# Side-chain swaps in a minibinder against a Thiomicrorhabdus protein

The target was the dinitrogenase iron-molybdenum cofactor biosynthesis domain-containing protein from Thiomicrorhabdus.

Target sequence: MKIAISSIDGKTICGDAGSCQGFLIYEISTNQTIHQTYIELSREQILKNLTTPISDIPDHPLTDINAFITQSIEKELQSRLESDDIKVVKTKDHEPLMALNQIELTCH

Starting binder sequence: GPREVEYKVFKTKKDAIAYVKKKYRELADEEGALSEEEYKEIISKIESAKDAKIYVIKQDPGGIVREVIPIKDPSKVLLLLQ

Backbone model:
């Protein structure tokens, strides 16, 4: 399972999902391990600049994510991500691990 | 900054402490290894945690333990790591 979190600084949850270049990627595996990496999108890959669903762009770094956590996202982008079966979570938290810990609270 | 981090999840104090002790012994001679003081602080934080259901160990990809995060009310995402 892969979770993307918008992050300008690679440490905290920050930035608008549509305009942000940086994302923390959490990959959760069955061996008790969570891998965290930081990626940066090229200008053409920035989400607000896309005119098609991410699923139509196989080389996009965010193509394989299952969930997206951010503090700010426009409705059009949120709808586009949800149409690709990406769960979108808005949070006021700044700590990525704590936001992962609270995902199920926002499902209800 | 952009770098790789690993988190290991344990359901008991015993298993978390055993893991940290193992990594401290295995990696004692590595660059950036924990000092004895840092090791003792991590063990103490695990031992003093009250009502935690899981213990998240933050480490470098090489296995050097950096931090422990006890969590009282873990999410389903964190609990999938069985």

Every structure and effect on binding described here came from computation, and none was measured.

## E4Y, V56L and I69V

In the starting binder, loop residue E4 lay against target T37, while strand residues V56 and I69 respectively grazed and pressed on target L97. The mutant behaved as an equivalent binder in the prediction and was set aside. Y4 added a hydrogen bond to target H35, and both L56 and V69 met target L97, without net benefit.

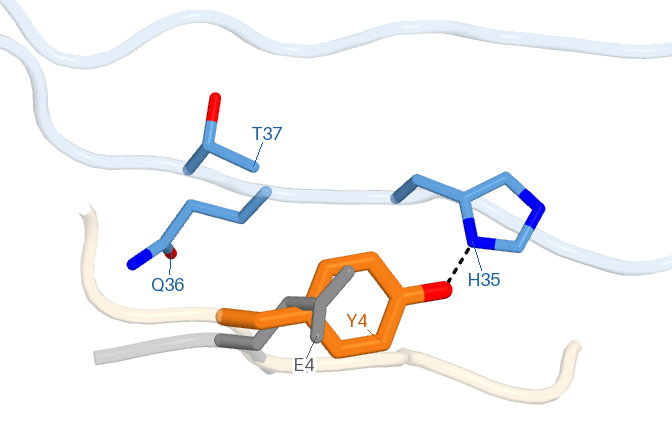
E4Y beside target H35, Q36 and T37, with the old side chain gray, the new one orange and target residues blue. Throughout, dashed lines are the polar contacts of just the one model drawn; the text counts only contacts that most of the models share.

## V5A, V9A, L78F and Q82K

On the binder's first strand, V5 and V9 paired backbone to backbone with target Q36 and Q32. Near its C-terminus, L78 and Q82 only brushed the target. The swaps left predicted potency about unchanged and were dropped. The binder shifted and A9, F78 and K82 had no lasting contacts, but A5 kept its pairing, which needs no large side chain.

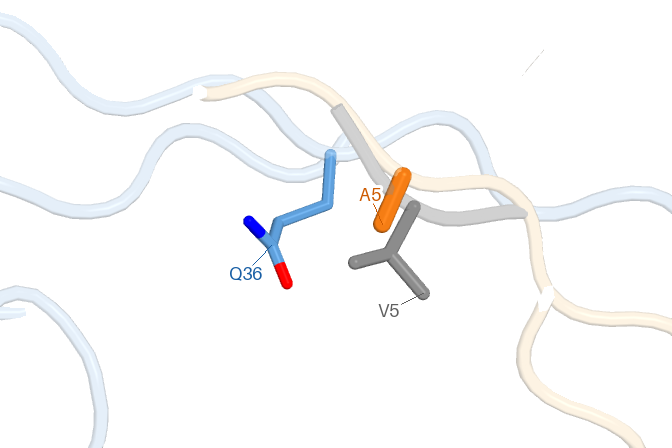
V5A beside target Q36.

## V5A and S75K

Binder V5 paired with target Q36, while S75, on the third helix, hydrogen-bonded to target L100 and N101. Judged against the starting design, this mutant's predicted hold was far firmer, and it became the current lead.

K75 kept only the N101 contacts. Binder R3 gained a backbone hydrogen bond to target Q36 and binder Y7 reached target Y26, while V9 released target Q32. The strand may have settled more favorably, but neither swap was tested alone.

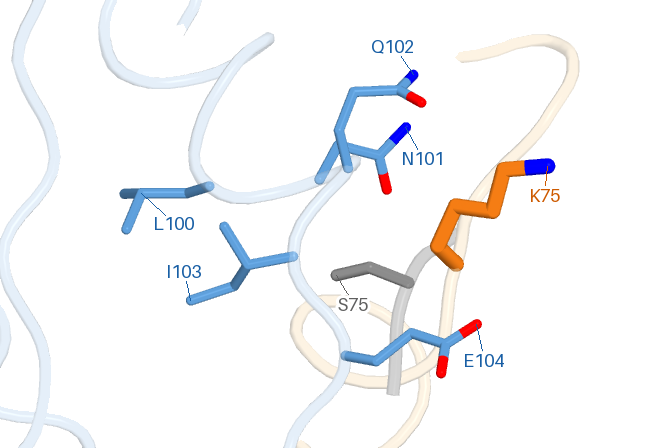
S75K with target residues L100 through E104.

## I71F, P74A and V77L

In the current lead, strand residue I71 touched target M98, loop residue P74 skimmed target N101, and helical V77 rested on target I103 and L105. The mutant was expected to bind about as well and was not kept. F71 added target L97, L77 moved to target L100 and N101, and A74 stayed peripheral. Losses at binder V56, K75 and L78 may have offset the gains.

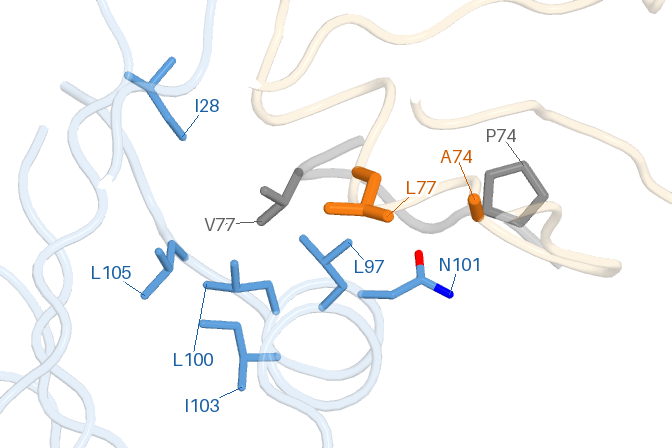
V77L and P74A near target I28, L97, L100, N101, I103 and L105.

## A5P, I71L and K75F

Binder A5 paired with target Q36, I71 met target M98, and K75 held target N101. This mutant behaved as a severely compromised binder in the model and was discarded. It could not be placed reliably. Proline lacks the amide hydrogen used in strand pairing, making A5P a plausible but unproven culprit.

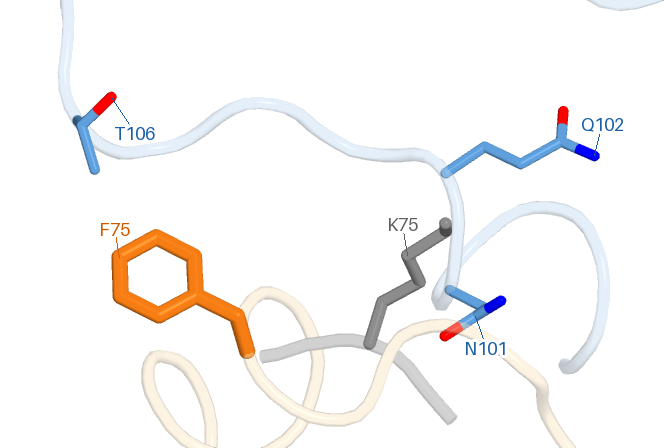
K75F near target N101, Q102 and T106.

## A5N, E6V and V77L

Binder A5 sat against target Q36, E6 against target T33 and H35, and V77 against target I103 and L105. The swaps rendered the binder more potent in the prediction, and the mutant became the current lead.

N5 added a hydrogen bond to target Q36, V6 leaned on target H35, and V9 paired with target Q32 again. L77 entered a hydrophobic patch of target M1, I3, I28, L100 and I103. That burial probably helped, although the same leucine had sat differently in an earlier, neutral mutant.

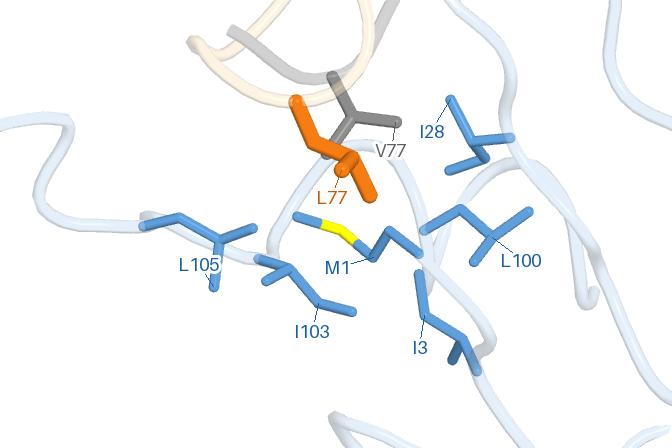
V77L among target M1, I3, I28, L100, I103 and L105.

## E4T, N5Y and L77V

Binder E4 touched target T37, N5 bonded to target Q36, and L77 filled the hydrophobic patch. Against the current lead, the mutant's computed hold was looser, so it was dropped. T4 kept its contact and Y5 its pairing, but V77 no longer reached target M1, I3 or L100. Shallower burial was one likely cost.

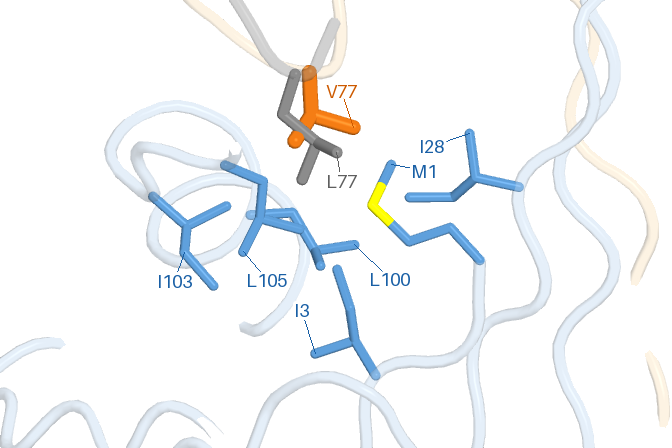
L77V among target M1, I3, I28, L100, I103 and L105.

## R3H, V6A, V56A and K75I

Binder loop residue R3 hydrogen-bonded to target D9, Q36 and Y38, while V6, V56 and K75 met target H35, L97 and N101, respectively. The mutant was expected to bind far less tightly and was rejected. All four new residues made only glancing contact, suggesting that several anchors had loosened together.

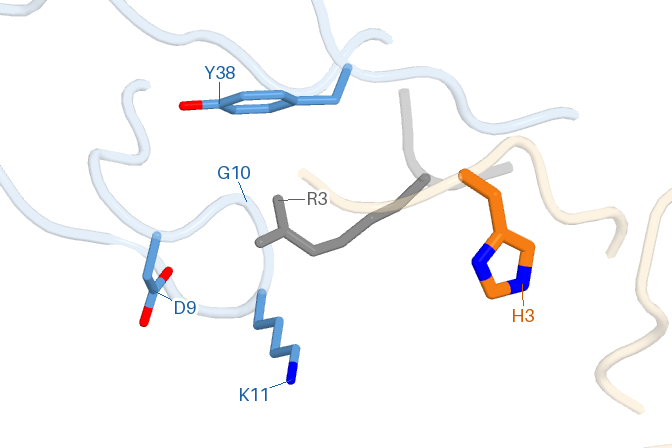
R3H near target D9, G10, K11 and Y38.

## R3K, E4M and P74K

Binder R3 linked target D9, Q36 and Y38, E4 lay on target T37, and P74 grazed target N101. The mutant behaved as a weaker binder in the calculation and went no further. K74 gained a backbone bond to N101, but K3 kept only its pairing with Y38 and M4 drew away from T37. A looser N-terminal loop could explain the decline.

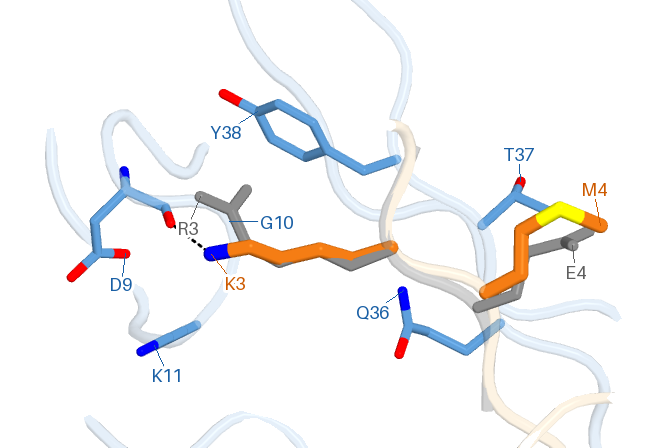
R3K and E4M near target D9, Q36, T37 and Y38.

## K75E, L78N and L81M

On the binder's third helix, K75 and L78 touched target N101, and L81 nestled against target I28, Q32 and I34. The swaps lowered predicted potency and were abandoned. The binder shifted, all three positions largely disengaged, and L77 lost much of its patch. The helix apparently depended on some of these side chains for its seating.

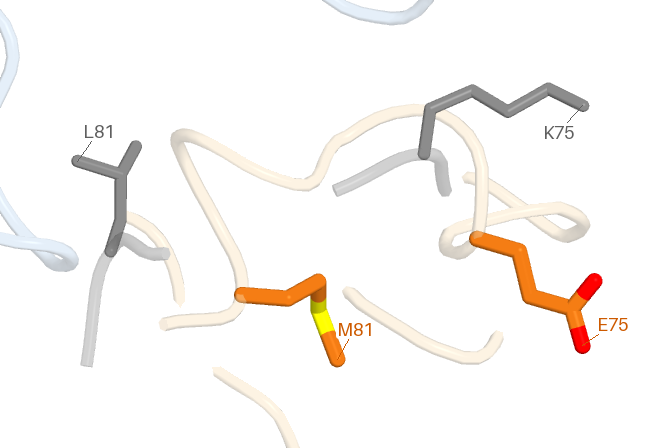
L81M and K75E, with the old binder laid onto the new pose and no target residue close enough to draw.

## P2Y, F10S, I69V and L77W

Binder P2 and F10 brushed target Y38 and Q32, I69 met target L97, and L77 occupied the patch. The mutant's modelled hold was much looser than the current lead's, and it was discarded. W77 still found hydrophobic partners, but binder K8 and V9 lost their hydrogen bonds to target T33 and Q32. The bulky indole, or serine's weaker strand preference at position 10, may have disturbed the pairing.

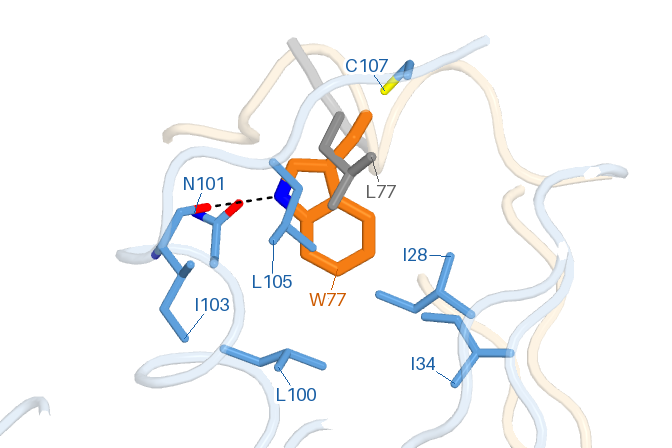
L77W near target I28, I34, L100, I103 and L105, with the old binder laid onto the new pose.

## N5K, Y7K, D73L and L80I

Binder N5 and Y7 paired with target Q36 and I34, the backbone of loop residue D73 bonded to target N101, and helical L80 had no stable partner. The mutant was expected to bind far less tightly and was dropped. No dependable complex emerged, so contacts could not explain the result, though losing the tyrosine's packing was a reasonable suspect.

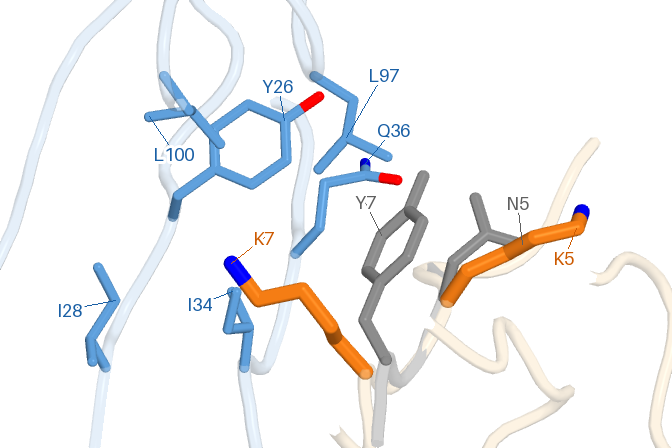
Y7K and N5K near target Y26, I34, Q36 and L97, with the mutant laid onto the earlier design's pose.

## P2S and R3K

Binder P2 skimmed target Y38, and R3 bonded to target D9, Q36 and Y38. This mutant behaved as a compromised binder in the prediction and was not kept. S2 floated free, and K3 lost the hydrogen bonds to D9 and Y38. Lysine may have been a poor substitute for arginine's broad, flat guanidinium, or the loop may have missed proline's rigidity.

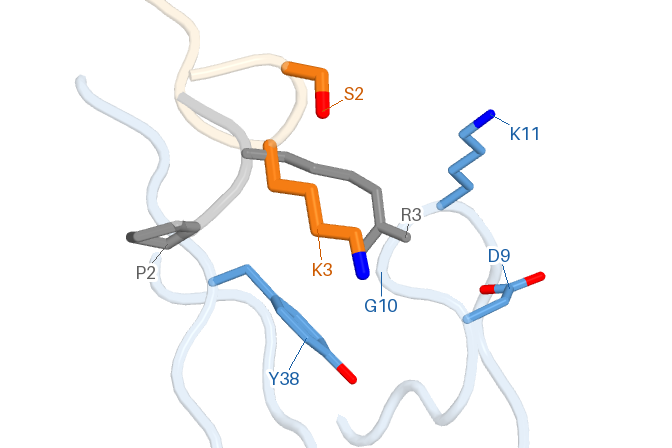
R3K and P2S near target D9, G10, K11 and Y38.

## Y7K, L77I and L78F

Binder Y7 lay across target I34 and Q36, L77 filled the patch, and L78 touched target N101. The swaps rendered the binder far less potent in the model and were rejected. K7 preserved the backbone pairing and F78 gained contacts, but I77 reached only target I28 and L105. The missing tyrosine ring and isoleucine's different branching could both have hurt.

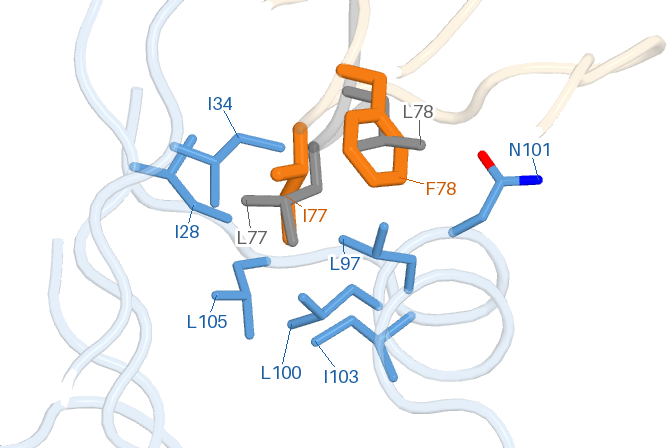
L77I and L78F near target I28, I34, L100, N101 and L105.

## N5A, E31P, V56L and I71F

Binder N5 bonded to target Q36, V56 touched target L97, I71 grazed target N101, and loop residue E31 had no lasting contact. Judged against the current lead, the mutant's predicted hold was firmer, and it took over.

A5 kept the pairing, L56 stayed on target L97, and F71 spread over target L97, M98 and N101, while P31 remained uninvolved. Fuller coverage of that target helix may have helped, although V56L and I71F had each appeared in separate neutral mutants.

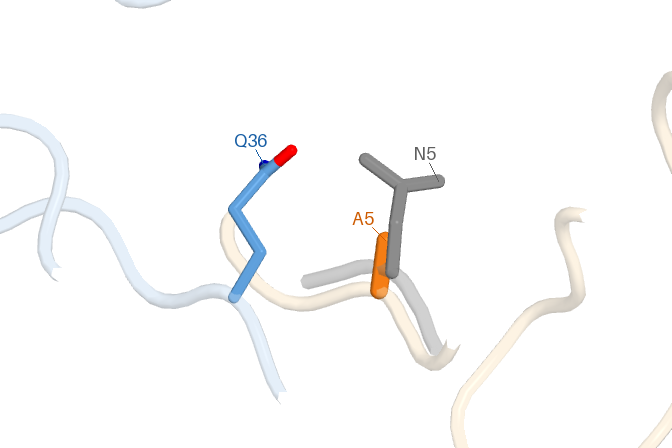
N5A beside target Q36.

## V6E, Y7R, V9L and L81E

Binder V6, Y7 and V9 lined the target strand from Q32 to Q36, and L81 touched target I28, Q32 and I34. The mutant was expected to bind much less tightly and was discarded. Its position on the target was uncertain. Putting charges where Y7 and L81 had covered nonpolar surface was probably costly.

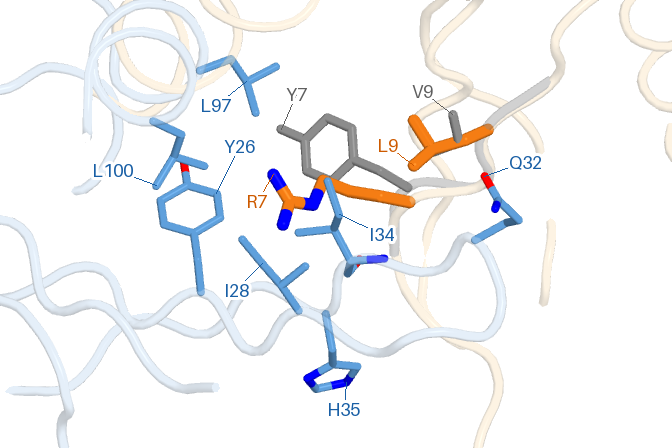
Y7R and V9L near target Q32, I34, H35 and L97, with the mutant laid onto the earlier design's pose.

## R3Y, P70V and P74A

By now binder R3 kept only its backbone pairing with target Y38. Strand residue P70 had no stable contact, and P74 brushed target N101. The mutant behaved as an improved binder in the prediction and became the current lead.

Y3 settled against target G10 and Y38, with a backbone bond to target Q36. V70 and A74 stayed peripheral, while binder I69 and L80 picked up target L97 and I103, respectively. Aromatic packing offered the simplest explanation, but removing the prolines may also have reseated the binder.

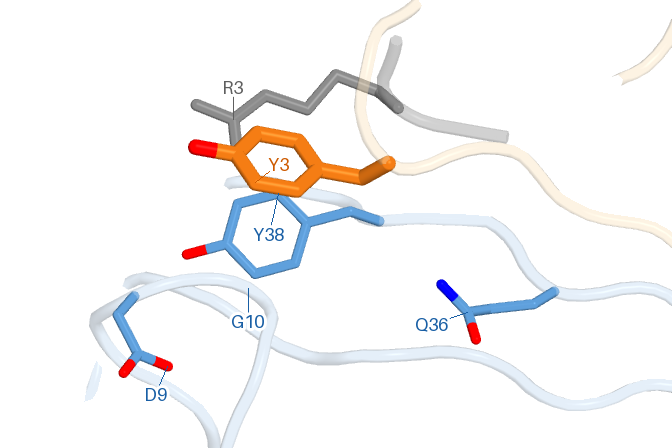
R3Y near target D9, G10, Q36 and Y38.

## The resulting design

That mutant was the best overall, with far better predicted binding than the start. It carried R3Y, V5A, E6V, E31P, V56L, P70V, I71F, P74A, S75K and V77L.

Final binder sequence: GPYEAVYKVFKTKKDAIAYVKKKYRELADEPGALSEEEYKEIISKIESAKDAKIYLIKQDPGGIVREVIVFKDAKKLLLLLQ

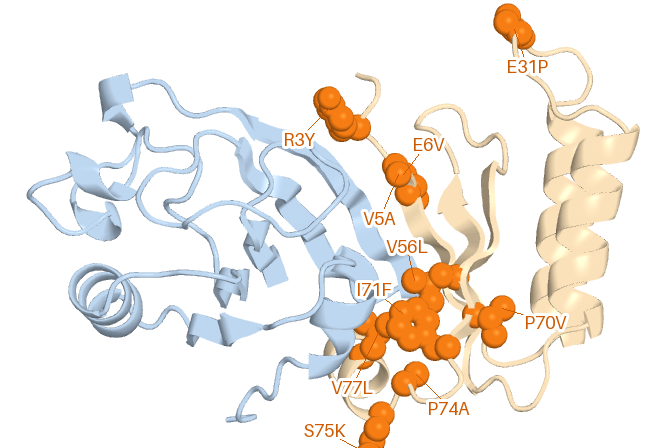
The final complex, with the target pale blue, the binder pale orange and side chains that differ from the start as orange spheres.

The predictions favored a binder strand paired with target Q32 through Q36, using the backbone at binder positions 5, 7 and 9. Alanine sufficed at 5, valine suited 6 and 9, and tyrosines supplied packing at 3 and 7. They also favored hydrophobic side chains at binder 56, 69 and 71 over target L97 and M98.

Around the binder's third helix, the preferred arrangement combined backbone hydrogen bonds to target N101 with leucines facing the patch around target I28 and I103. Binder L77 filled that patch earlier, but L80 and L81 covered it in the final model, where L77 held target N101 and K76 formed a salt bridge with target E104.

The predictions disfavored mutants with proline at binder position 5, lysine or arginine at 7, lysine or histidine at 3, replacements for leucine at 77, or polar residues at 78 and 81. Because swaps always came in groups, each of these preferences remained an inference.